# Mutating an antibody Fv against a Geoalkalibacter HPt domain-containing protein

The target is an HPt domain-containing protein from Geoalkalibacter, possibly just one domain of it: MSSNTLPPPVDLTDLIEDLGSQKSVISSLIEQFNIDCPRYVRTLNEAICQKDGAKIEKTAHSMKSLLGIFQALQAYALAEEVEQRGRENKFEGIDALAVELNQEVERVQTYLARF

The starting Fv, numbered sequentially along each chain: VH: EVQLVQSGAEVKKPGASVKVSCKASGYNVTDYSMYWVRQAPGQGLEWIGEIDFEDDETNFNEKFKSRATLTVDTSTSTAYLELSSLRSEDTAVYYCARSGLEIYWGQGTLVTVSS VL: DIQMTQSPSSLSASVGDRVTITCKASQNIYILLAWFQQKPGKAPKGLIYSASYLDSGVPSRFSGSGSGTDFTLTISSLQPEDFATYYCQQILKLPITFGQGTKVEIK

A model of the two together, with the target as the first chain:
């Protein structure tokens, strides 16, 4: 995938406007994301290995909550697909989807690091 | 440890002004805004406004905007709420609170407005 | 303004009971919700931030869940010191708004 064709991994416009002068909330949310999302990716991979659809669904749902705050639409869409497949116990190809999700989470982390 | 220590109780007549102080310790005050919240006897919580220690930027609940003034003194880590044109319905406990995800509260300052 | 609605307004419970309090936001607030405890004559004390994270020093019998518009505070085994009023608060948009409170009383 070429970086020249990718839209930005997050959109902070609405979050910054909504929070106004609450600058510490943005910093704390970024810190929370940087701790929690990589851990969720590891938990997700373990659940996929175990074909634990309920745990896949729950973990992906938690990731969506954090990704949604930053309007990380590409990562959010991947997490949503993983969530649905976990809910339906459909595991074919889910490994590749989880790899894509991790790559997008890493793009989000890299972008947020400069904030 | 985060501490917010407020000034003592005040008794005022209608039409007067009151100024409540809130001294912060245990954190870098320029990293957070200070909220002001009040609670009339037997009532819920009502947000008055906030001020940023770093740039003095304020945001107000529209209800209080014409009568409330928020200031800070970064050198003493102290925030101030001044409420003018007091009425009997302004009788309440006034709290300062540090913004952020984890919110810390001052001990409260009772302001009584009576003729 | 984002309206926060708690249910129930009050409840009676015994020591050892499981207590559940709900909070509903009038619009999506993601996980930007905090829970507070307030005892009579005392300042509010933080319990939960970001919907499900325990504030420092809060006993593990307290837990929070939810995202979007629907949130729950649970006390797994009520203790004598837990009889208080509980509030939710959203921190997404100014003005900051609070639920009306839920009073937990001794049965």
């Amino acid at each position: 995938m070429s970086s020249n064709t990718l839209p930005p991994p997050v959109d902070l416009t609405d979050l910054i406007e909504d929070l106004g002068s609450q600058k510490s909330v943005i910093s704390s949310l970024i810190e929370q994301f940087n701790i929690d999302c990589p851990r969720y990716v590891r938990t997700l991979n373990e659940a996929i290995c175990q074909k634990d659809g309920a745990k896949i669904e729950k973990t992906a749902h938690s990731m969506k909550s954090l990704l949604g705050i930053f309007q990380a639409l590409q990562a959010y869409a991947l997490a949503e697909e993983v969530e649905q497949r976990g809910r339906e116990n459909k595991f074919e190809g889910i490994d590749a989807l989880a790899v894509e999700l991790n790559q997008e989470v890493e793009r989000v982390q890299t972008y947020l690091a400069r904030f | 440890e985060v501490q917010l220590v407020q000034s003592g109780a005040e008794v005022k007549k209608p039409g007067a002004s009151v100024k409540v102080s809130c001294k912060a310790s245990g954190y870098n005050v320029t990293d957070y805004s200070m909220y002001w919240v009040r609670q009339a006897p037997g009532q819920g919580l009502e947000w008055i406004g906030e001020i940023d220690f770093e740039d003095d930027e304020t945001n107000f609940n529209e209800k209080f905007k014409s009568r409330a003034t928020l200031t800070v003194d970064t050198s003493t880590s102290t925030a101030y709420l001044e409420l003018s044109s007091l009425r009997s319905e302004d009788t309440a406990v006034y709290y300062c609170a540090r913004s952020g995800l984890e919110i810390y509260w001052g001990q409260g300052t009772l302001v009584t407005v009576s003729s | 303004d984002i309206q926060m609605t708690q249910s129930p307004s009050s409840l009676s419970a015994s020591v050892g009971d499981r207590v559940t309090i709900t909070c509903k936001a009038s619009q999506n607030i993601y996980i930007l919700l905090a829970w507070f405890q307030q005892k009579p004559g005392k300042a509010p004390k933080g319990l939960i931030y970001s919907a499900s994270y325990l504030d420092s020093g809060v006993p593990s019998r307290f837990s929070g869940s939810g995202s979007g518009t629907d949130f729950t505070l649970t006390i797994s085994s009520l203790q004598p010191e837990d009889f208080a009023t509980y509030y939710c608060q959203q921190i997404l948009k100014l003005p900051i708004t609070f639920g009306q409170g839920t009073k937990v009383e001794i049965k």

None of these binders has been made or tested, so all structures and binding effects are predictions.

## Design 1: light Ile31Thr and Ile96Thr

Put simply, light Ile31Thr with Ile96Thr is predicted to leave binding about as before. In CDR-L1, Ile31 rests against target Ile69, whereas the smaller, polar threonine only grazes it and target Ser65. In CDR-L3, threonine at 96 gives up a faint contact with target Gln22. Neither isoleucine appears essential, and the starting Fv remains the working design.

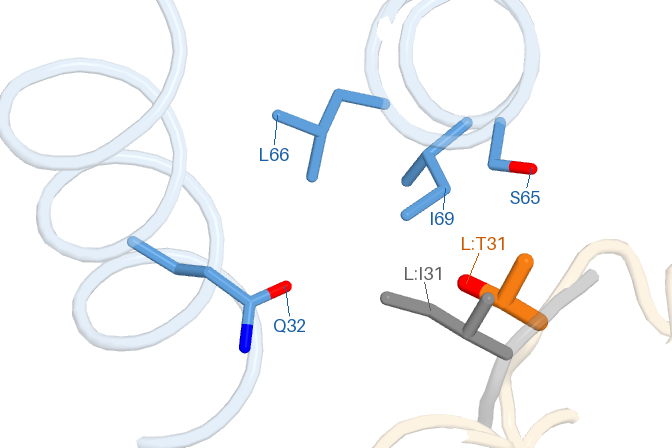
Light Ile31Thr near target Ser65 and Ile69, with the old side chain gray, the new one orange and target residues blue. Here and below, any dashes link polar atoms that lie close in one sampled model; the text counts only contacts that most of the models share.

## Design 2: heavy Ser99Tyr

The heavy Ser99Tyr variant is expected to lose affinity. Ser99, in CDR-H3, hardly reaches target Ser24. Tyrosine hydrogen bonds to that serine through its backbone and leans on target Val25. These added contacts do not explain the loss, and the mutation is set aside.

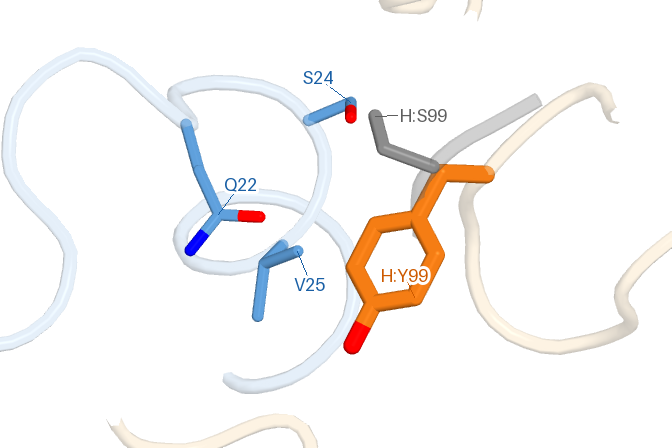
Heavy Ser99Tyr beside target Gln22, Ser24 and Val25.

## Design 3: light Leu32Val

The light Leu32Val variant's predicted affinity is higher than the working design's. This CDR-L1 side chain trades leucine's contact with target Leu29 for one with target Ile69. Light Tyr30 gains a hydrogen bond to the backbone of target Gly68, and heavy Glu50 one to the backbone of target Ser21, while light Ile31 and Leu92 lose their packing.

Valine still suits this hydrophobic patch, and its shorter reach may let the loop settle better. Val32 joins the working design.

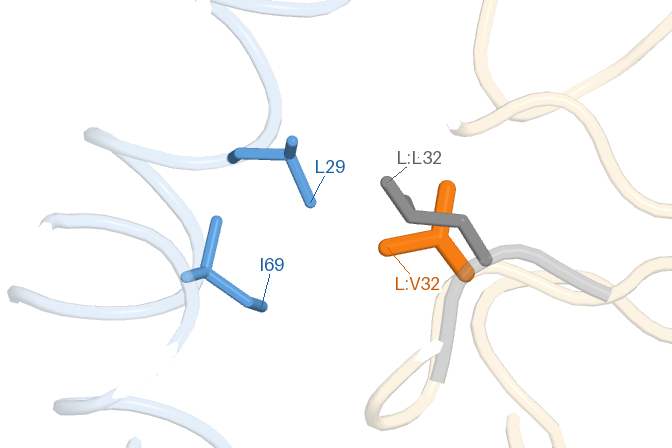
Light Leu32Val with target Leu29 and Ile69.

## Design 4: light Leu94Asn

Light Leu94Asn is a large loss for predicted binding. In the working design, Leu94 of CDR-L3 shares a backbone-to-backbone hydrogen bond with target Asp18 and lies against target Leu19. Asparagine keeps neither, merely brushing target Asp18 and Gln22. Heavy Thr30 also loses its bond to target Lys23, and heavy Glu50 part of its hold on target Ser21.

In these surroundings, the amide apparently gives up hydrophobic contact without finding polar partners. Leu94 stays.

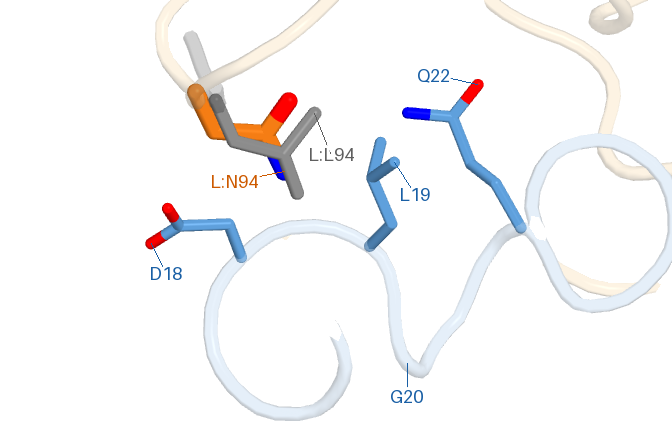
Light Leu94Asn beside target Asp18, Leu19, Gly20 and Gln22.

## Design 5: light Tyr30Arg

The computed verdict on light Tyr30Arg is much weaker binding. Tyrosine covers target Gly68 and Ile69 and hydrogen bonds to the glycine's backbone. Arginine instead lies along target Leu15 and Ile69, bonds to the Ile69 backbone and forms a salt bridge with target Asp18. Contacts to target Ser21 shift, with heavy Ser33 and Glu50 losing bonds and heavy Asn59 gaining one.

Glycine leaves a flat surface that suits a ring, and the salt bridge probably cannot repay the loss of that fit. Tyr30 stays.

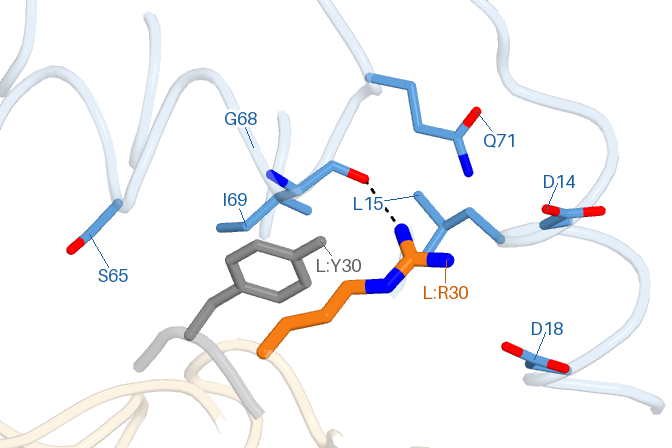
Light Tyr30Arg with target Leu15, Asp18, Gly68 and Ile69.

## Design 6: heavy Ile51Val and Ser99Met, light Leu92Ile

The binder bearing heavy Ile51Val, heavy Ser99Met and light Leu92Ile is predicted to engage the target far less tightly than the working design. Met99 reaches target Val25, Val51 loses a marginal contact with target Ser21, and Ile92 stays as peripheral as leucine was. Elsewhere, hydrogen bonds from heavy Thr30, Ser33 and Glu50 to target Lys23 and Ser21 disappear. That disruption may account for the drop, but no single mutation can be blamed, and none is kept.

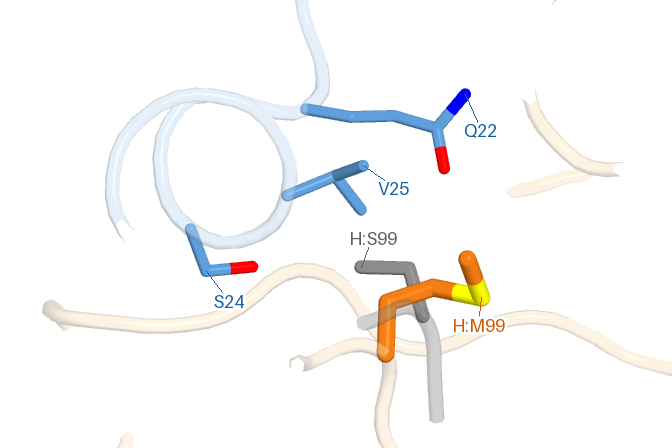
Heavy Ser99Met near target Gln22, Ser24 and Val25.

## Design 7: heavy Gly100Leu

Put simply, heavy Gly100Leu makes the modelled binder stick much less tightly. Gly100 sits in CDR-H3 close to target Ser24 and Val25, and leucine adds only a glancing contact with target Ser28. Heavy Ser99 picks up hydrogen bonds, but heavy Thr30 and Glu54 lose their links to target Lys23, and heavy Ser33 its bond to target Ser21.

The loop may need glycine's small size or backbone freedom to sit properly. Gly100 is retained.

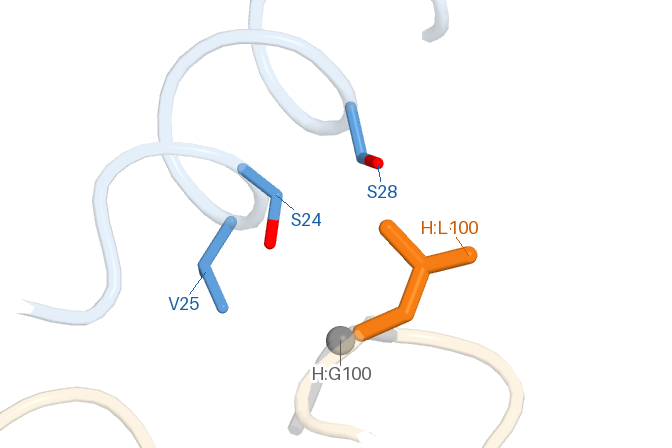
Heavy Gly100Leu facing target Ser24, Val25 and Ser28.

## Design 8: heavy Tyr35Asn and light Tyr53Lys

The variant with heavy Tyr35Asn and light Tyr53Lys is expected to gain affinity. In CDR-H1, Asn35 hydrogen bonds to target Gln22, which tyrosine scarcely reached. Heavy Glu50 also engages Gln22, while some bonds to target Ser21 are lost. In CDR-L2, Lys53 replaces tyrosine's hydrogen bond to target Asp36 with a salt bridge and lies against target Gln32, though it comes near the like charge of target Arg39.

Amide pairing and charge pairing could both help, but this design cannot separate them. Both mutations enter the working design.

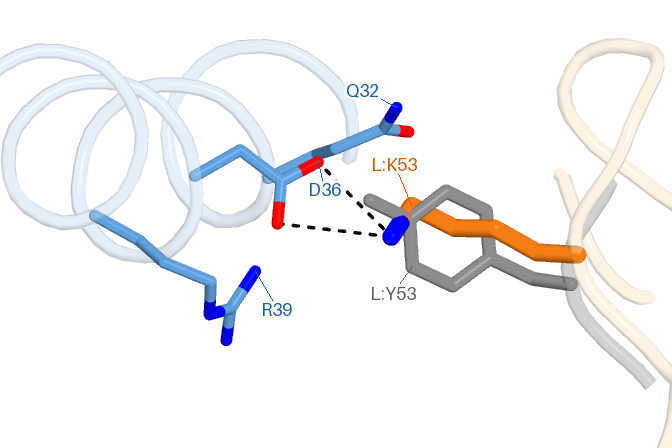
Light Tyr53Lys with target Gln32, Asp36 and Arg39.

## Design 9: heavy Ser33Thr, light Ile91Met and Leu92Asn

With heavy Ser33Thr, light Ile91Met and light Leu92Asn, computed affinity appears far lower than the working design's. Ser33, in CDR-H1, hydrogen bonds to target Gln22 and the backbone of target Ser21. Threonine makes neither bond, and heavy Glu50 loses its bonds to the backbone of the same loop. Met91 loses isoleucine's packing against target Val25, and position 92 remains marginal.

Threonine's extra methyl may crowd this polar site, although the light mutations could matter as much. All three are dropped.

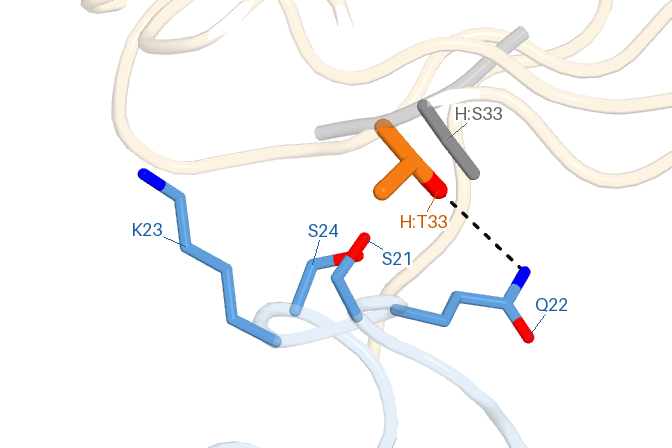
Heavy Ser33Thr beside target Ser21, Gln22, Lys23 and Ser24.

## Design 10: heavy Asp56Gly and Ser99Tyr, light Leu94Asn

Together, heavy Asp56Gly, heavy Ser99Tyr and light Leu94Asn are a predicted gain for binding. This time Asn94 preserves the backbone bond with target Asp18 and the contact with target Leu19, and adds hydrogen bonds to the Leu19 backbone and target Gln22. Tyr99 bonds to target Ser24 through its backbone, replacing serine's side-chain bond. Position 56, in CDR-H2, has no lasting target contact either way. Heavy Leu101 now also reaches target Gln32, while heavy Ser33 and Glu50 give up some bonds.

Tyr99 and Asn94 each hurt predicted binding when introduced alone into earlier designs. They may depend on each other, on Gly56, or on intervening mutations such as heavy Tyr35Asn, which also faces target Gln22. All three are carried forward.

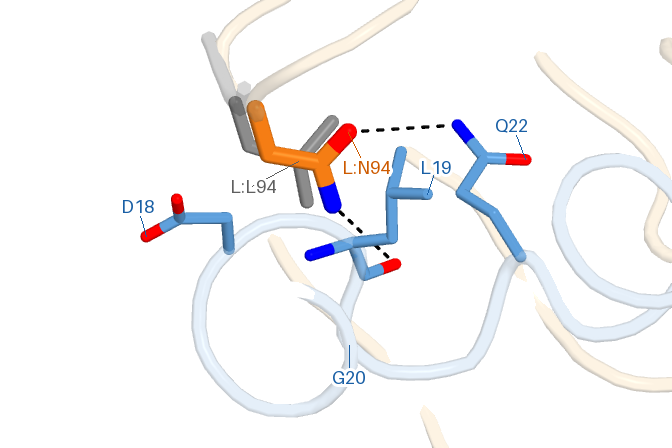
Light Leu94Asn with target Asp18, Leu19, Gly20 and Gln22.

## Design 11: light Ile91Glu

The predicted verdict on light Ile91Glu is reduced binding. Both side chains only skim target Leu19 and Val25, so direct contacts say little. Heavy Leu101 loses target Leu29, though a few contacts form elsewhere. A carboxylate beside hydrophobic residues probably sheds water without gaining a charged partner. Ile91 stays.

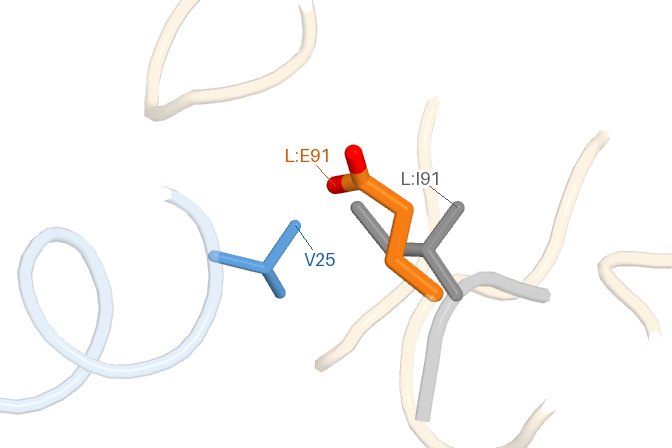
Light Ile91Glu near target Val25.

## Design 12: heavy Asn35Val

The binder bearing heavy Asn35Val is modelled to engage the target less tightly than the working design. Valine cannot reproduce asparagine's hydrogen bond to target Gln22, and heavy Ser33 loses its own bond to that glutamine. New bonds from heavy Glu50 to Gln22 and from Ser33 to target Ser21 apparently fail to compensate. This isolates position 35 and supports a polar side chain there, so Asn35 remains.

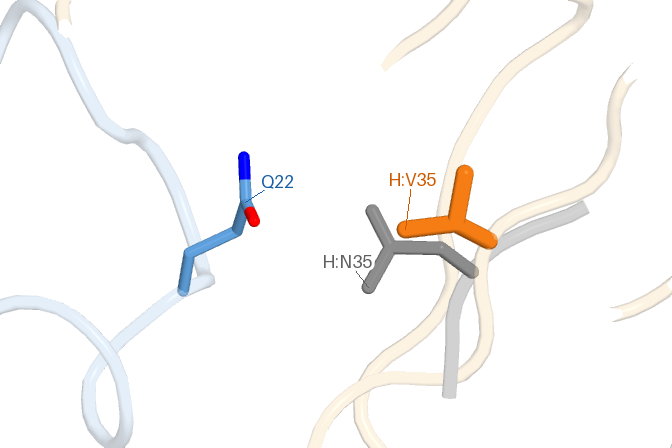
Heavy Asn35Val beside target Gln22.

## Design 13: heavy Tyr99Ser, light Val32Leu and Asn94Leu

Put simply, restoring the starting residues with heavy Tyr99Ser, light Val32Leu and light Asn94Leu makes predicted binding much weaker. Leu94 loses asparagine's hydrogen bonds to target Asp18, Leu19 and Gln22. Leu32 keeps target Leu29 but loses Ile69, and Ser99 bonds to the backbone of target Lys23 instead of to Ser24. Heavy Ser33, Asn35 and Glu50 also lose contacts with Gln22.

The network around that glutamine seems to fail as a unit, though no one reversion can be singled out. The working design is unchanged.

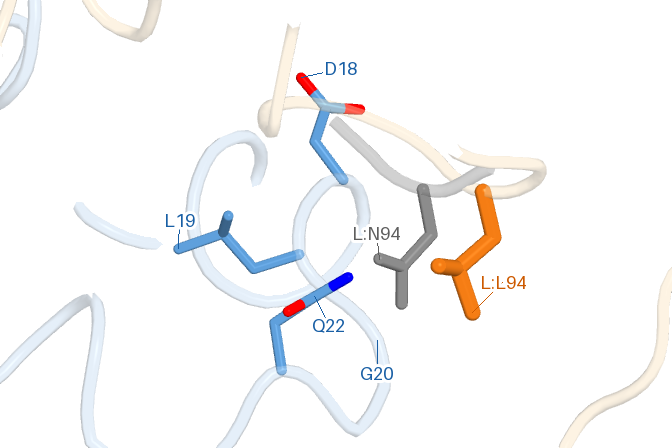
Light Asn94Leu near target Asp18, Leu19, Gly20 and Gln22.

## Design 14: light Tyr30Phe

The light Tyr30Phe variant is expected to keep roughly the working design's affinity. Phenylalanine still covers target Gly68 and Ile69 but lacks the hydroxyl that bonds to target Gln71 and the Gly68 backbone. Taken with the arginine result, this suggests that the ring matters more than its hydrogen bonds. With no clear gain, Tyr30 stays.

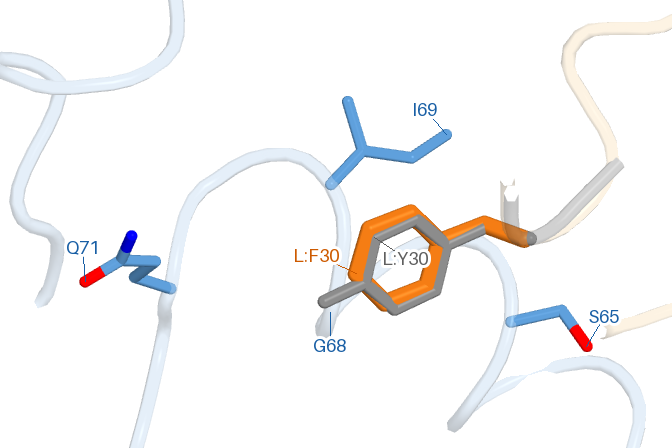
Light Tyr30Phe with target Gly68, Ile69 and Gln71.

## Design 15: heavy Asp31Ser and Gly100Leu, light Tyr30Ile

With heavy Asp31Ser, heavy Gly100Leu and light Tyr30Ile, predicted affinity appears far below the working design's. The variant's placement on the target is too uncertain for new contacts to be read. Beforehand, Asp31 only skirts target Lys23 and Ser24, Gly100 sits near target Ser24, Val25 and Ser28, and Tyr30 covers target Gly68 and Ile69. Leu100 was already unfavorable alone, and losing the ring may add to the damage. None of these mutations is kept.

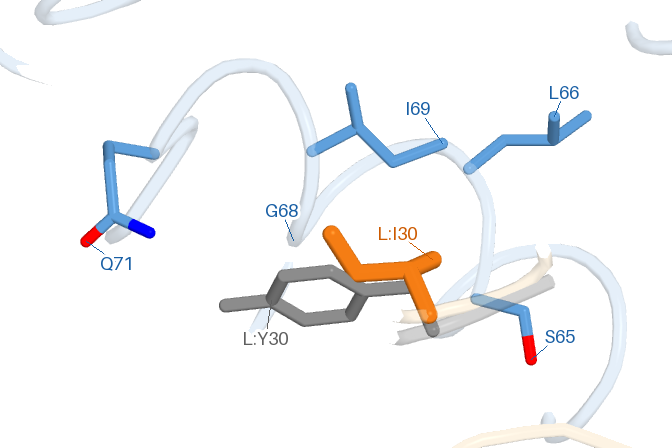
Light Tyr30Ile, laid onto the earlier design's pose, near target Gly68, Ile69 and Gln71.

## The final design

The best overall is design 10, with a confidently modelled interface and much better predicted binding than the start. It carries heavy Tyr35Asn, Asp56Gly and Ser99Tyr, and light Leu32Val, Tyr53Lys and Leu94Asn.

Its sequence: VH: EVQLVQSGAEVKKPGASVKVSCKASGYNVTDYSMNWVRQAPGQGLEWIGEIDFEDGETNFNEKFKSRATLTVDTSTSTAYLELSSLRSEDTAVYYCARYGLEIYWGQGTLVTVSS VL: DIQMTQSPSSLSASVGDRVTITCKASQNIYIVLAWFQQKPGKAPKGLIYSASKLDSGVPSRFSGSGSGTDFTLTISSLQPEDFATYYCQQILKNPITFGQGTKVEIK

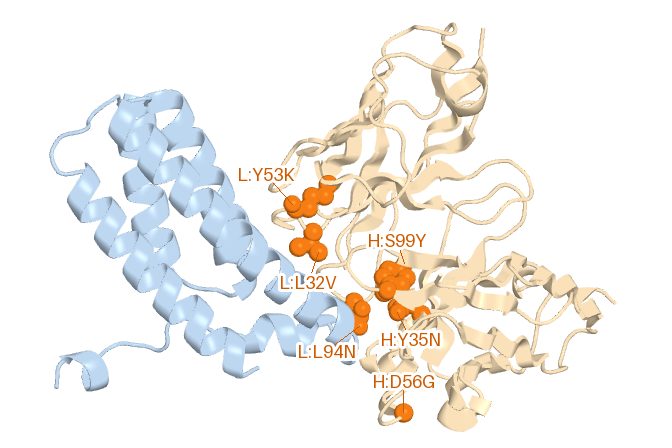
The final complex, with the target pale blue, the binder pale orange and side chains that differ from the start as orange spheres.

## What this target wants from a binder

The predictions favor polar partners around target Ser21 and Gln22, supplied by heavy Ser33, Asn35, Glu50 and Asn59 and light Asn94. Heavy Asp52 and Glu54 pair with target Lys23, and light Lys53 with target Asp36, although these salt bridges were never varied in isolation.

On the target's helices, the predictions favor hydrophobic side chains of the right shape: an aromatic ring at light 30 over target Gly68 and Ile69, and a compact valine at light 32 against target Leu29 and Ile69. Heavy Leu101, never mutated, covers target Ser28, Leu29 and Gln32.

They disfavor bulk at heavy 100, valine at heavy 35, a negative charge at light 91 and arginine at light 30. Heavy Tyr99 and light Asn94 are favored only in combination with other mutations, so neither should be assumed to help alone.